Shaping a minibinder for a phosphopantetheine-binding protein

A patch of leucines, valines and a phenylalanine, bordered by charged side chains, poses a chemical problem. Burying nonpolar surface is favorable, but it gives a partner little direction, because oily groups can meet in many ways. A binder has to cover such a patch in a well-defined orientation while accommodating the charges around it. Here the patch belongs to a phosphopantetheine-binding protein from Actinomycetes, possibly one domain of a larger chain, and the binder is a helical protein of 88 residues.

The structures and outcomes that follow are computed predictions, and none has been verified by measurement.

Target sequence: MTQPDNVDLSDAVQPYIAPRTEVEHLIADVWAEALGRDRIGVHDDFFDLGGQSLQVTRVINRIQLLTGLEVDLRAFFEAPTVAGLADHVLEQFAALPESEKNRAEA

Starting binder: MKEEEEEEEEASKDERELLGMLESAREAVQSGDIEMLEELKKELKMMLKNSENFSKEEKTFLRFLISMTKEAIKKLKKRREKEEEEEQ

Structure prediction before any mutation:
Amino acid sequence: MTQPDNVDLSDAVQPYIAPRTEVEHLIADVWAEALGRDRIGVHDDFFDLGGQSLQVTRVINRIQLLTGLEVDLRAFFEAPTVAGLADHVLEQFAALPESEKNRAEA
Amino acid sequence: MKEEEEEEEEASKDERELLGMLESAREAVQSGDIEMLEELKKELKMMLKNSENFSKEEKTFLRFLISMTKEAIKKLKKRREKEEEEEQ
């Protein structure tokens, strides 16, 4: 046993870690409402909390409405935690659309 | 072409202004314009101080923009420092 980084934290109930940034607060509030919970830890897995795939679209749409940014469905499933989605939101904020040609030509 | 005449029937002026500030912040991030981001952050914080008439959603969006602007400034400053060290 030379690998102490094995998995128990990912499979076991994570300790509650409160949102640390305003982006994490925003996402946690959306999740709490969707899941009917009082609070969401930033490392809690959406699906481990009882979240369903059908709710993912609603959650993403709410976050997109509140931030004005597009949130990638794949990024949600790759890291379905508040902290992971907050990182994705920051990446979307920093990303400039390569061009605006799709909108300009409508 | 229906230009801005439809704003009377739609989203509040505050929401539209906030979306414009989002675009400005993203452009400043892409250009690495830390000074612009600092100015935008200051303006957003002033708007939040004066936000008693804003909806809950608009206040949430303001807090979001402030947070993202802060994080972007931090990342850009770290990048600038790293580039200066590599030039040494």

The model cannot place the starting binder on the target with any confidence. Each trial makes one or more replacements in the best design so far and is compared with that design.

Trial 1. Histidine in place of Leu19, in the binder's first helix, scores about level with the starting design. A nonpolar side chain gives way to a polar ring, but neither version has a reliable placement on the target, so there are no contacts to interpret. Leu19 stays.

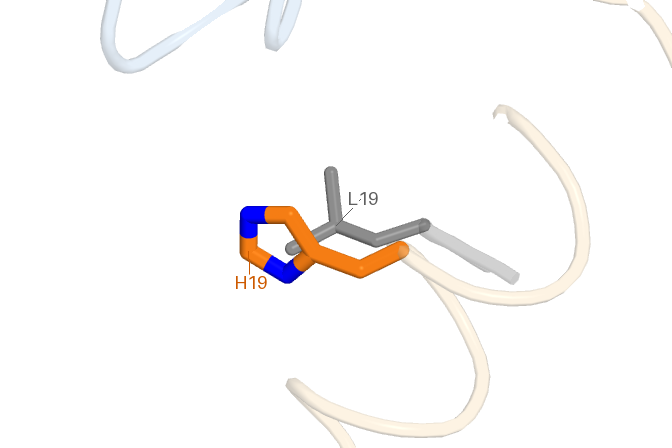
Histidine in place of Leu19, with the old binder laid onto the new pose and the old side chain in gray, the new in orange; target residues, blue in these close-ups, are too distant to appear. These views use one predicted model apiece and draw its polar contacts as dashes; the discussion ignores those that don't recur across predictions.

Trial 2. Tyrosine in place of Phe64, in the third helix, leaves the score essentially unchanged. The model does now settle on a placement, with the ring against the target's Val23, Leu26 and Thr67 and a hydrogen bond to the backbone of Thr67. These plausible contacts bring no overall advantage, and the starting design remains the best so far.

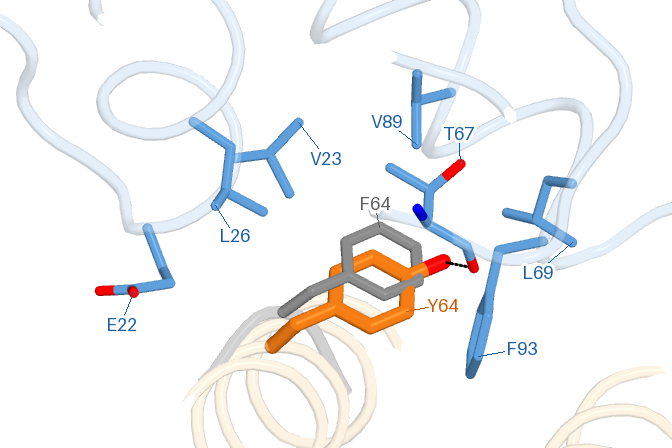
Tyrosine in place of Phe64, shown with the target's Val23, Leu26, Thr67 and nearby residues.

Trial 3. Proline in place of Arg26, in the first helix, is inferior by the score. The binder's position is uncertain both before and after, so contacts cannot explain the decline. Proline lacks the backbone NH that a helix uses for hydrogen bonding, and it may disturb the binder's own fold. The replacement is dropped.

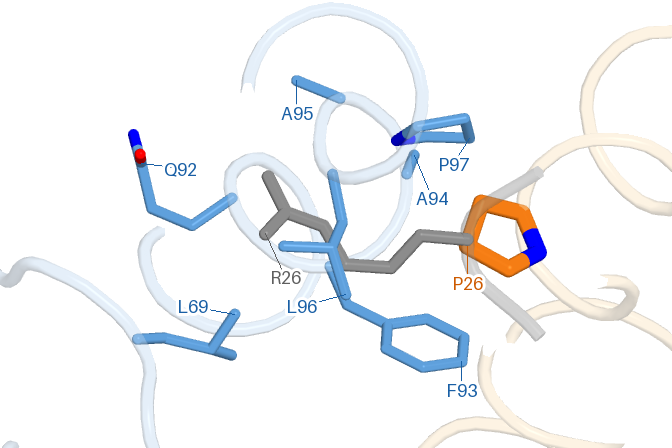
Proline in place of Arg26, shown with the target's Leu69 and the stretch from Gln92 to Pro97.

Trial 4. Methionine in place of Phe61, in the third helix, is predicted to stabilize the complex. The previously unsettled binder now has a defined position, with Met61 resting on the target's Leu66. Methionine is nonpolar but unbranched and flexible, so it may adapt to this leucine more readily than a rigid ring can. The design with Met61 becomes the best so far.

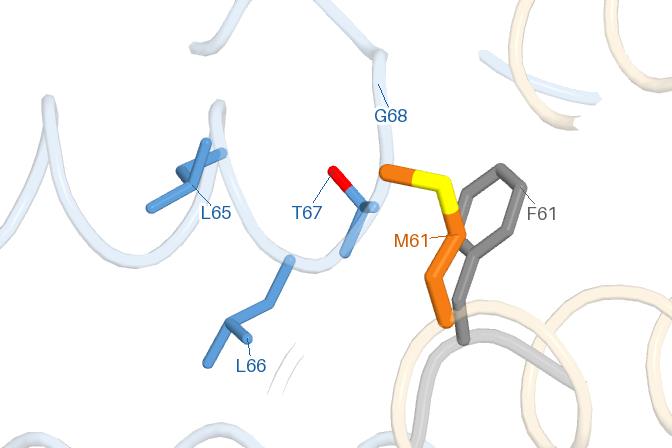
Methionine in place of Phe61, shown with the target's Leu65, Leu66, Thr67 and Gly68.

Trial 5. Isoleucine in place of Val29, in the first helix, scores below the Met61 design. The valine only grazes the target's Phe93 and Ala94, so an extra carbon might seem a way to close the gap. With isoleucine, however, the model loses confidence in the binder's placement, and the old contacts do not reveal why. Val29 is kept.

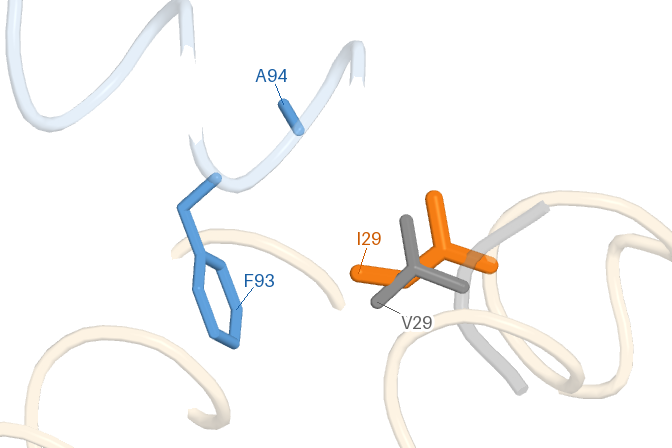
Isoleucine in place of Val29, shown with the target's Phe93 and Ala94.

Trial 6. Tryptophan in place of Phe64 is expected to reduce affinity. In the best design so far, the phenylalanine lies against the target's Val23, Leu26, Thr67, Leu69 and Val89, a largely nonpolar cluster. Tryptophan leaves the binder without a dependable pose, perhaps because its fused rings need more room than this cluster offers. It is not carried forward.

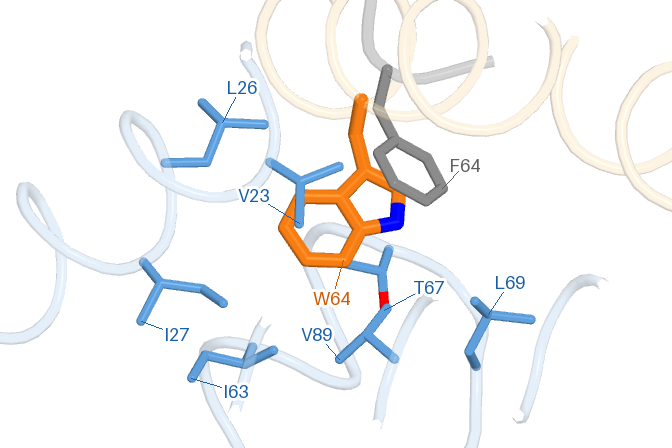
Tryptophan in place of Phe64, shown with target residues including Val23, Leu26, Thr67, Leu69 and Val89.

Trial 7. Tryptophan in place of Leu22, in the first helix, scores far below the best design so far. The leucine sits against the target's loop residues Gly68 and Leu69 and also touches Phe93, whereas the tryptophan version cannot be placed reliably. Glycine has no side chain, which lets a partner come close to the backbone, and a broad, rigid ring probably spoils that close fit. Leu22 remains.

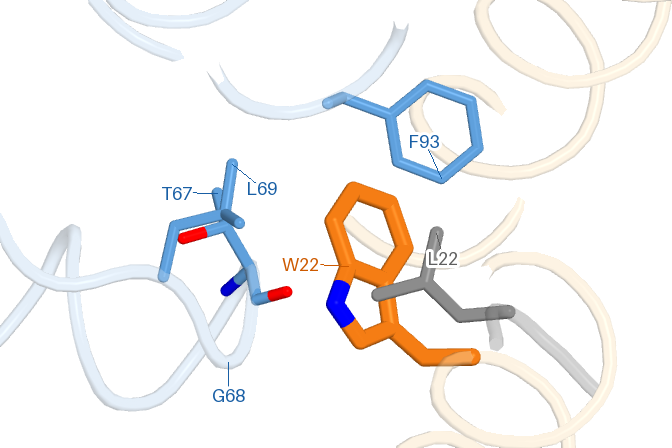
Tryptophan in place of Leu22, shown with the target's Thr67, Gly68, Leu69 and Phe93.

Trial 8. Glycine in place of Glu10, early in the first helix, makes no appreciable difference to the score. Neither residue keeps up a contact with the target. Losing a charge and loosening the backbone seem to matter little at this position, and the best design so far keeps its glutamate.

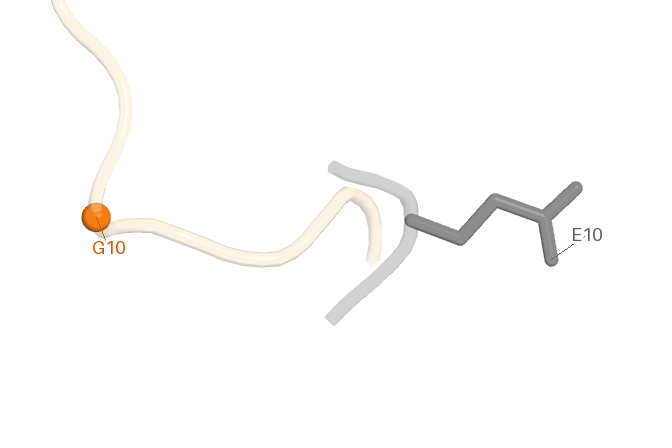
Glycine in place of Glu10, with the old binder laid onto the new pose and no target residue near enough to show.

Trial 9. Phenylalanine in place of Arg26 is predicted to destabilize the complex severely. The arginine has been doing two jobs, lying against the target's Leu69 and Phe93 while hydrogen bonding to the backbone of Gln92. With phenylalanine, no trustworthy pose remains. Arginine's combination of a long carbon chain and a polar tip seems to suit this spot, and neither this ring nor the earlier proline supplies it. Arg26 stays.

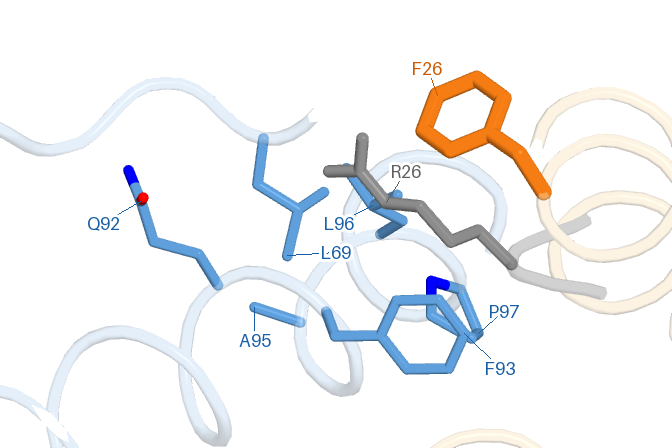
Phenylalanine in place of Arg26, shown with the target's Leu69, Gln92, Phe93 and neighboring loop residues.

Trial 10. Leucine in place of Ala72, in the third helix, proves inferior by the score. The alanine just brushes the target's Phe93, and with leucine the binder's placement becomes uncertain. A light contact need not mean that there is space to fill: the methyl group may be about all that fits beside this ring. Alanine is retained.

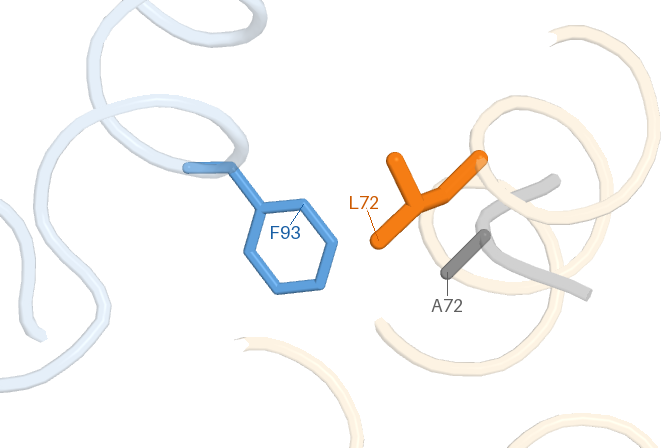
Leucine in place of Ala72, shown with the target's Phe93.

Trial 11. Tryptophan in place of Val29 scores about the same as the best design so far. Valine's faint contacts with the target's Phe93 and Ala94 give way to firmer packing on Ala94. Since this large residue is tolerated and the smaller isoleucine is not, size alone cannot explain position 29. With nothing gained overall, valine stays.

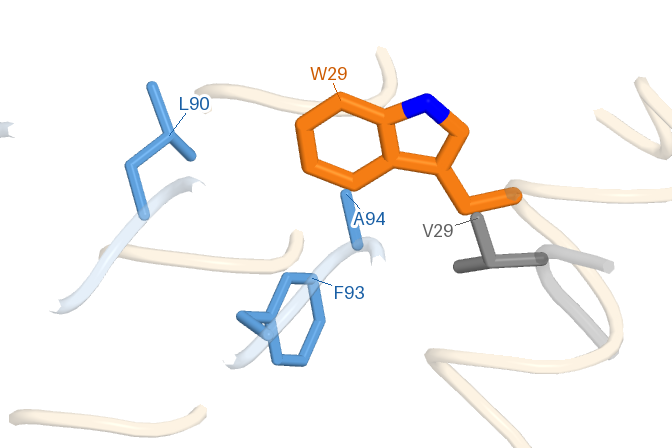
Tryptophan in place of Val29, shown with the target's Leu90, Phe93 and Ala94.

Trial 12. Threonine in place of Phe64 is expected to enhance affinity greatly. The ring reaches the target's Val23, Leu26, Thr67, Leu69 and Val89, while threonine touches only Leu26. Elsewhere, though, the binder's Leu65 now meets the target's Phe93, and its Met68 meets Leu69. A likely reading is that the ring, for all its contacts, keeps the third helix from seating well. That would also fit the lack of benefit from tyrosine and tryptophan. Thr64 joins Met61 in the best design so far.

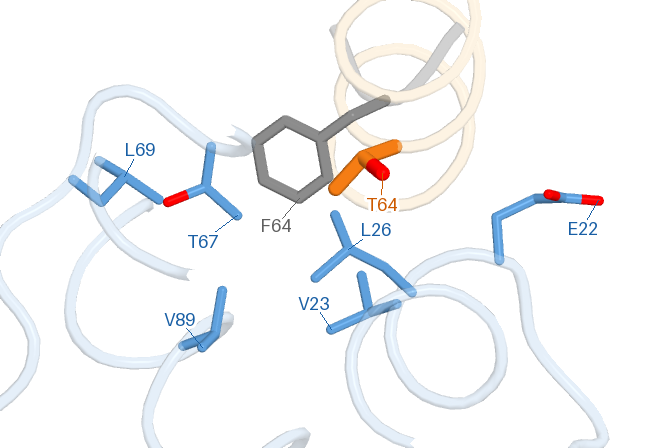
Threonine in place of Phe64, shown with target residues including Val23, Leu26, Thr67, Leu69 and Val89.

Trial 13. Alanine in place of Glu4, aspartate in place of Glu57 and arginine in place of Lys75 are together superior by the score. Position 4, in the first helix, has no lasting target contact in either form. In the third helix, Asp57 preserves the glutamate's salt bridge to the target's Arg62 and its contact with Leu66. Lys75 only skims the target's Leu90, whereas Arg75 packs against it and forms a salt bridge with Glu91. The binder's Ala72 also settles onto Phe93. The new charge pair is a plausible contributor, but no replacement is tested alone, so the gain belongs to the set. All three are carried forward.

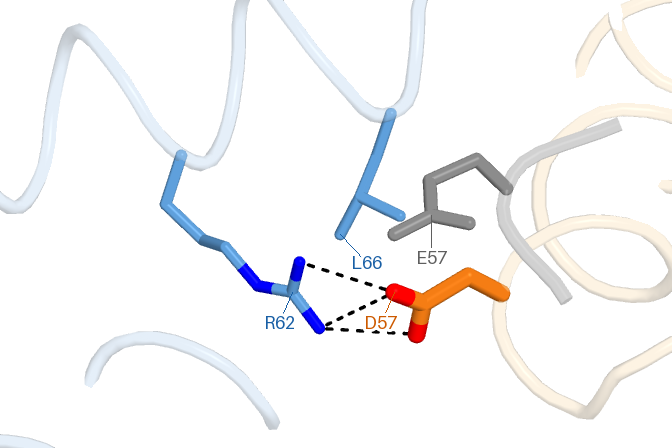
Aspartate in place of Glu57, shown with the target's Arg62 and Leu66.

Trial 14. Phenylalanine in place of Thr64 is far inferior by the score. Where threonine touches just the target's Leu26, the ring regains its old spread of neighbors, from Val23 to Val89. Meanwhile the binder's Val29 and Leu65 lose their packing on Phe93, and Met68 loses Leu69. This supports the idea that bulk here makes local contacts at the expense of the wider fit. Thr64 is kept.

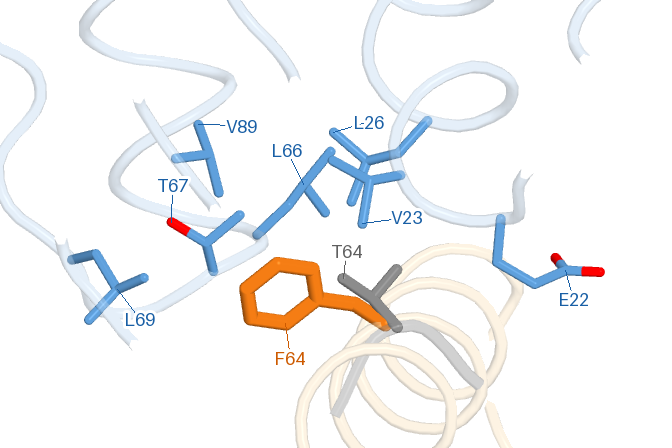
Phenylalanine in place of Thr64, shown with the target's Val23, Leu26, Thr67, Leu69, Val89 and nearby residues.

Trial 15. Glycine in place of Ala25, in the first helix, scores above the best design so far. The alanine packs against the target's Phe93, while glycine scarcely reaches it, and the binder's Val29 loses its packing on that ring too. These losses do not explain the gain, particularly as glycine usually makes a helix less stable. Removing the methyl group might let the surfaces settle differently, but that is conjecture. Gly25 is carried forward.

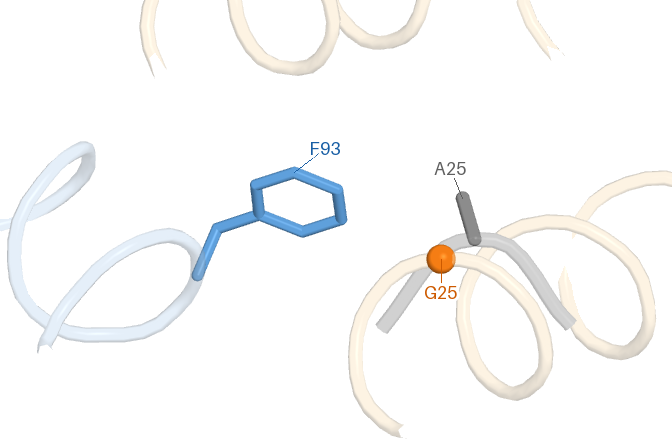
Glycine in place of Ala25, shown with the target's Phe93.

Trial 16. Phenylalanine in place of Thr64, now alongside Gly25, is predicted to destabilize the complex by a large margin. Threonine here touches the target's Glu22, Val23 and Leu26. The ring gives up Glu22 and adds Thr67, Leu69 and Val89, but the binder's Arg63 also parts from Glu22, and its Leu76 and Arg79 come away from Leu96. Losses so far along the helix suggest that the ring shifts how the whole helix lies. Threonine stays.

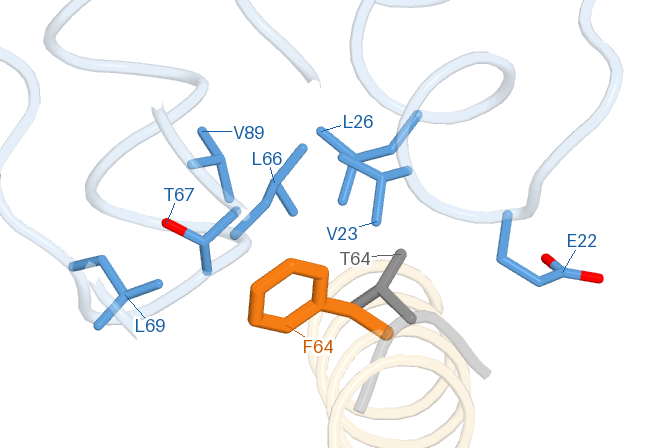
Phenylalanine in place of Thr64 in the Gly25 design, shown with target residues including Glu22, Val23, Leu26, Thr67 and Leu69.

The best design overall is the one from trial 15, which differs from the start by Ala4, Gly25, Asp57, Met61, Thr64 and Arg75. It scores far above the starting binder, and its interface is predicted with confidence.

Final binder: MKEAEEEEEEASKDERELLGMLESGREAVQSGDIEMLEELKKELKMMLKNSENFSKDEKTMLRTLISMTKEAIKRLKKRREKEEEEEQ

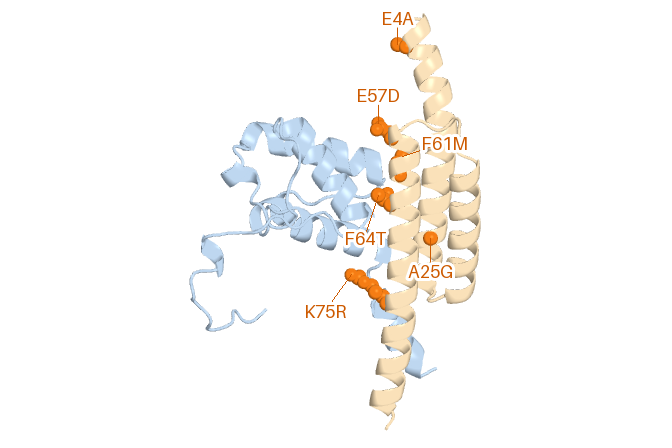
The whole final complex, with the target in pale blue, the binder in pale orange and the side chains that differ from the start as orange spheres.

For this target, the predictions favor a binder whose third helix runs along the nonpolar patch, supported by its first. Binder positions 61, 65 and 68 carry flexible nonpolar side chains: Met61 on the target's Leu66, Leu65 on Phe93, and Met68 among Val23, Leu69, Leu90 and Phe93. From the first helix, Leu22 and Arg26 cover the target's Leu69 and Phe93, with a moderate nonpolar side chain preferred at 22 and a long, polar-tipped one at 26.

Toward the edges, the modelled interface pairs an acid at binder position 57 with the target's Arg62, and arginine at 75 with Glu91. The binder's Leu76 and Arg79 extend the contact to the target's Leu96, although neither is varied here.

Small side chains are favored at several places in between: threonine at binder position 64, over the target's Glu22, Val23 and Leu26, and alanine at 72 and glycine at 25, beside Phe93. The predictions argue against an aromatic ring at 64, tryptophan at 22, phenylalanine or proline at 26, isoleucine at 29 and leucine at 72. Above all, they favor side chains that let the whole helix sit well, even when a larger one would make more contacts of its own.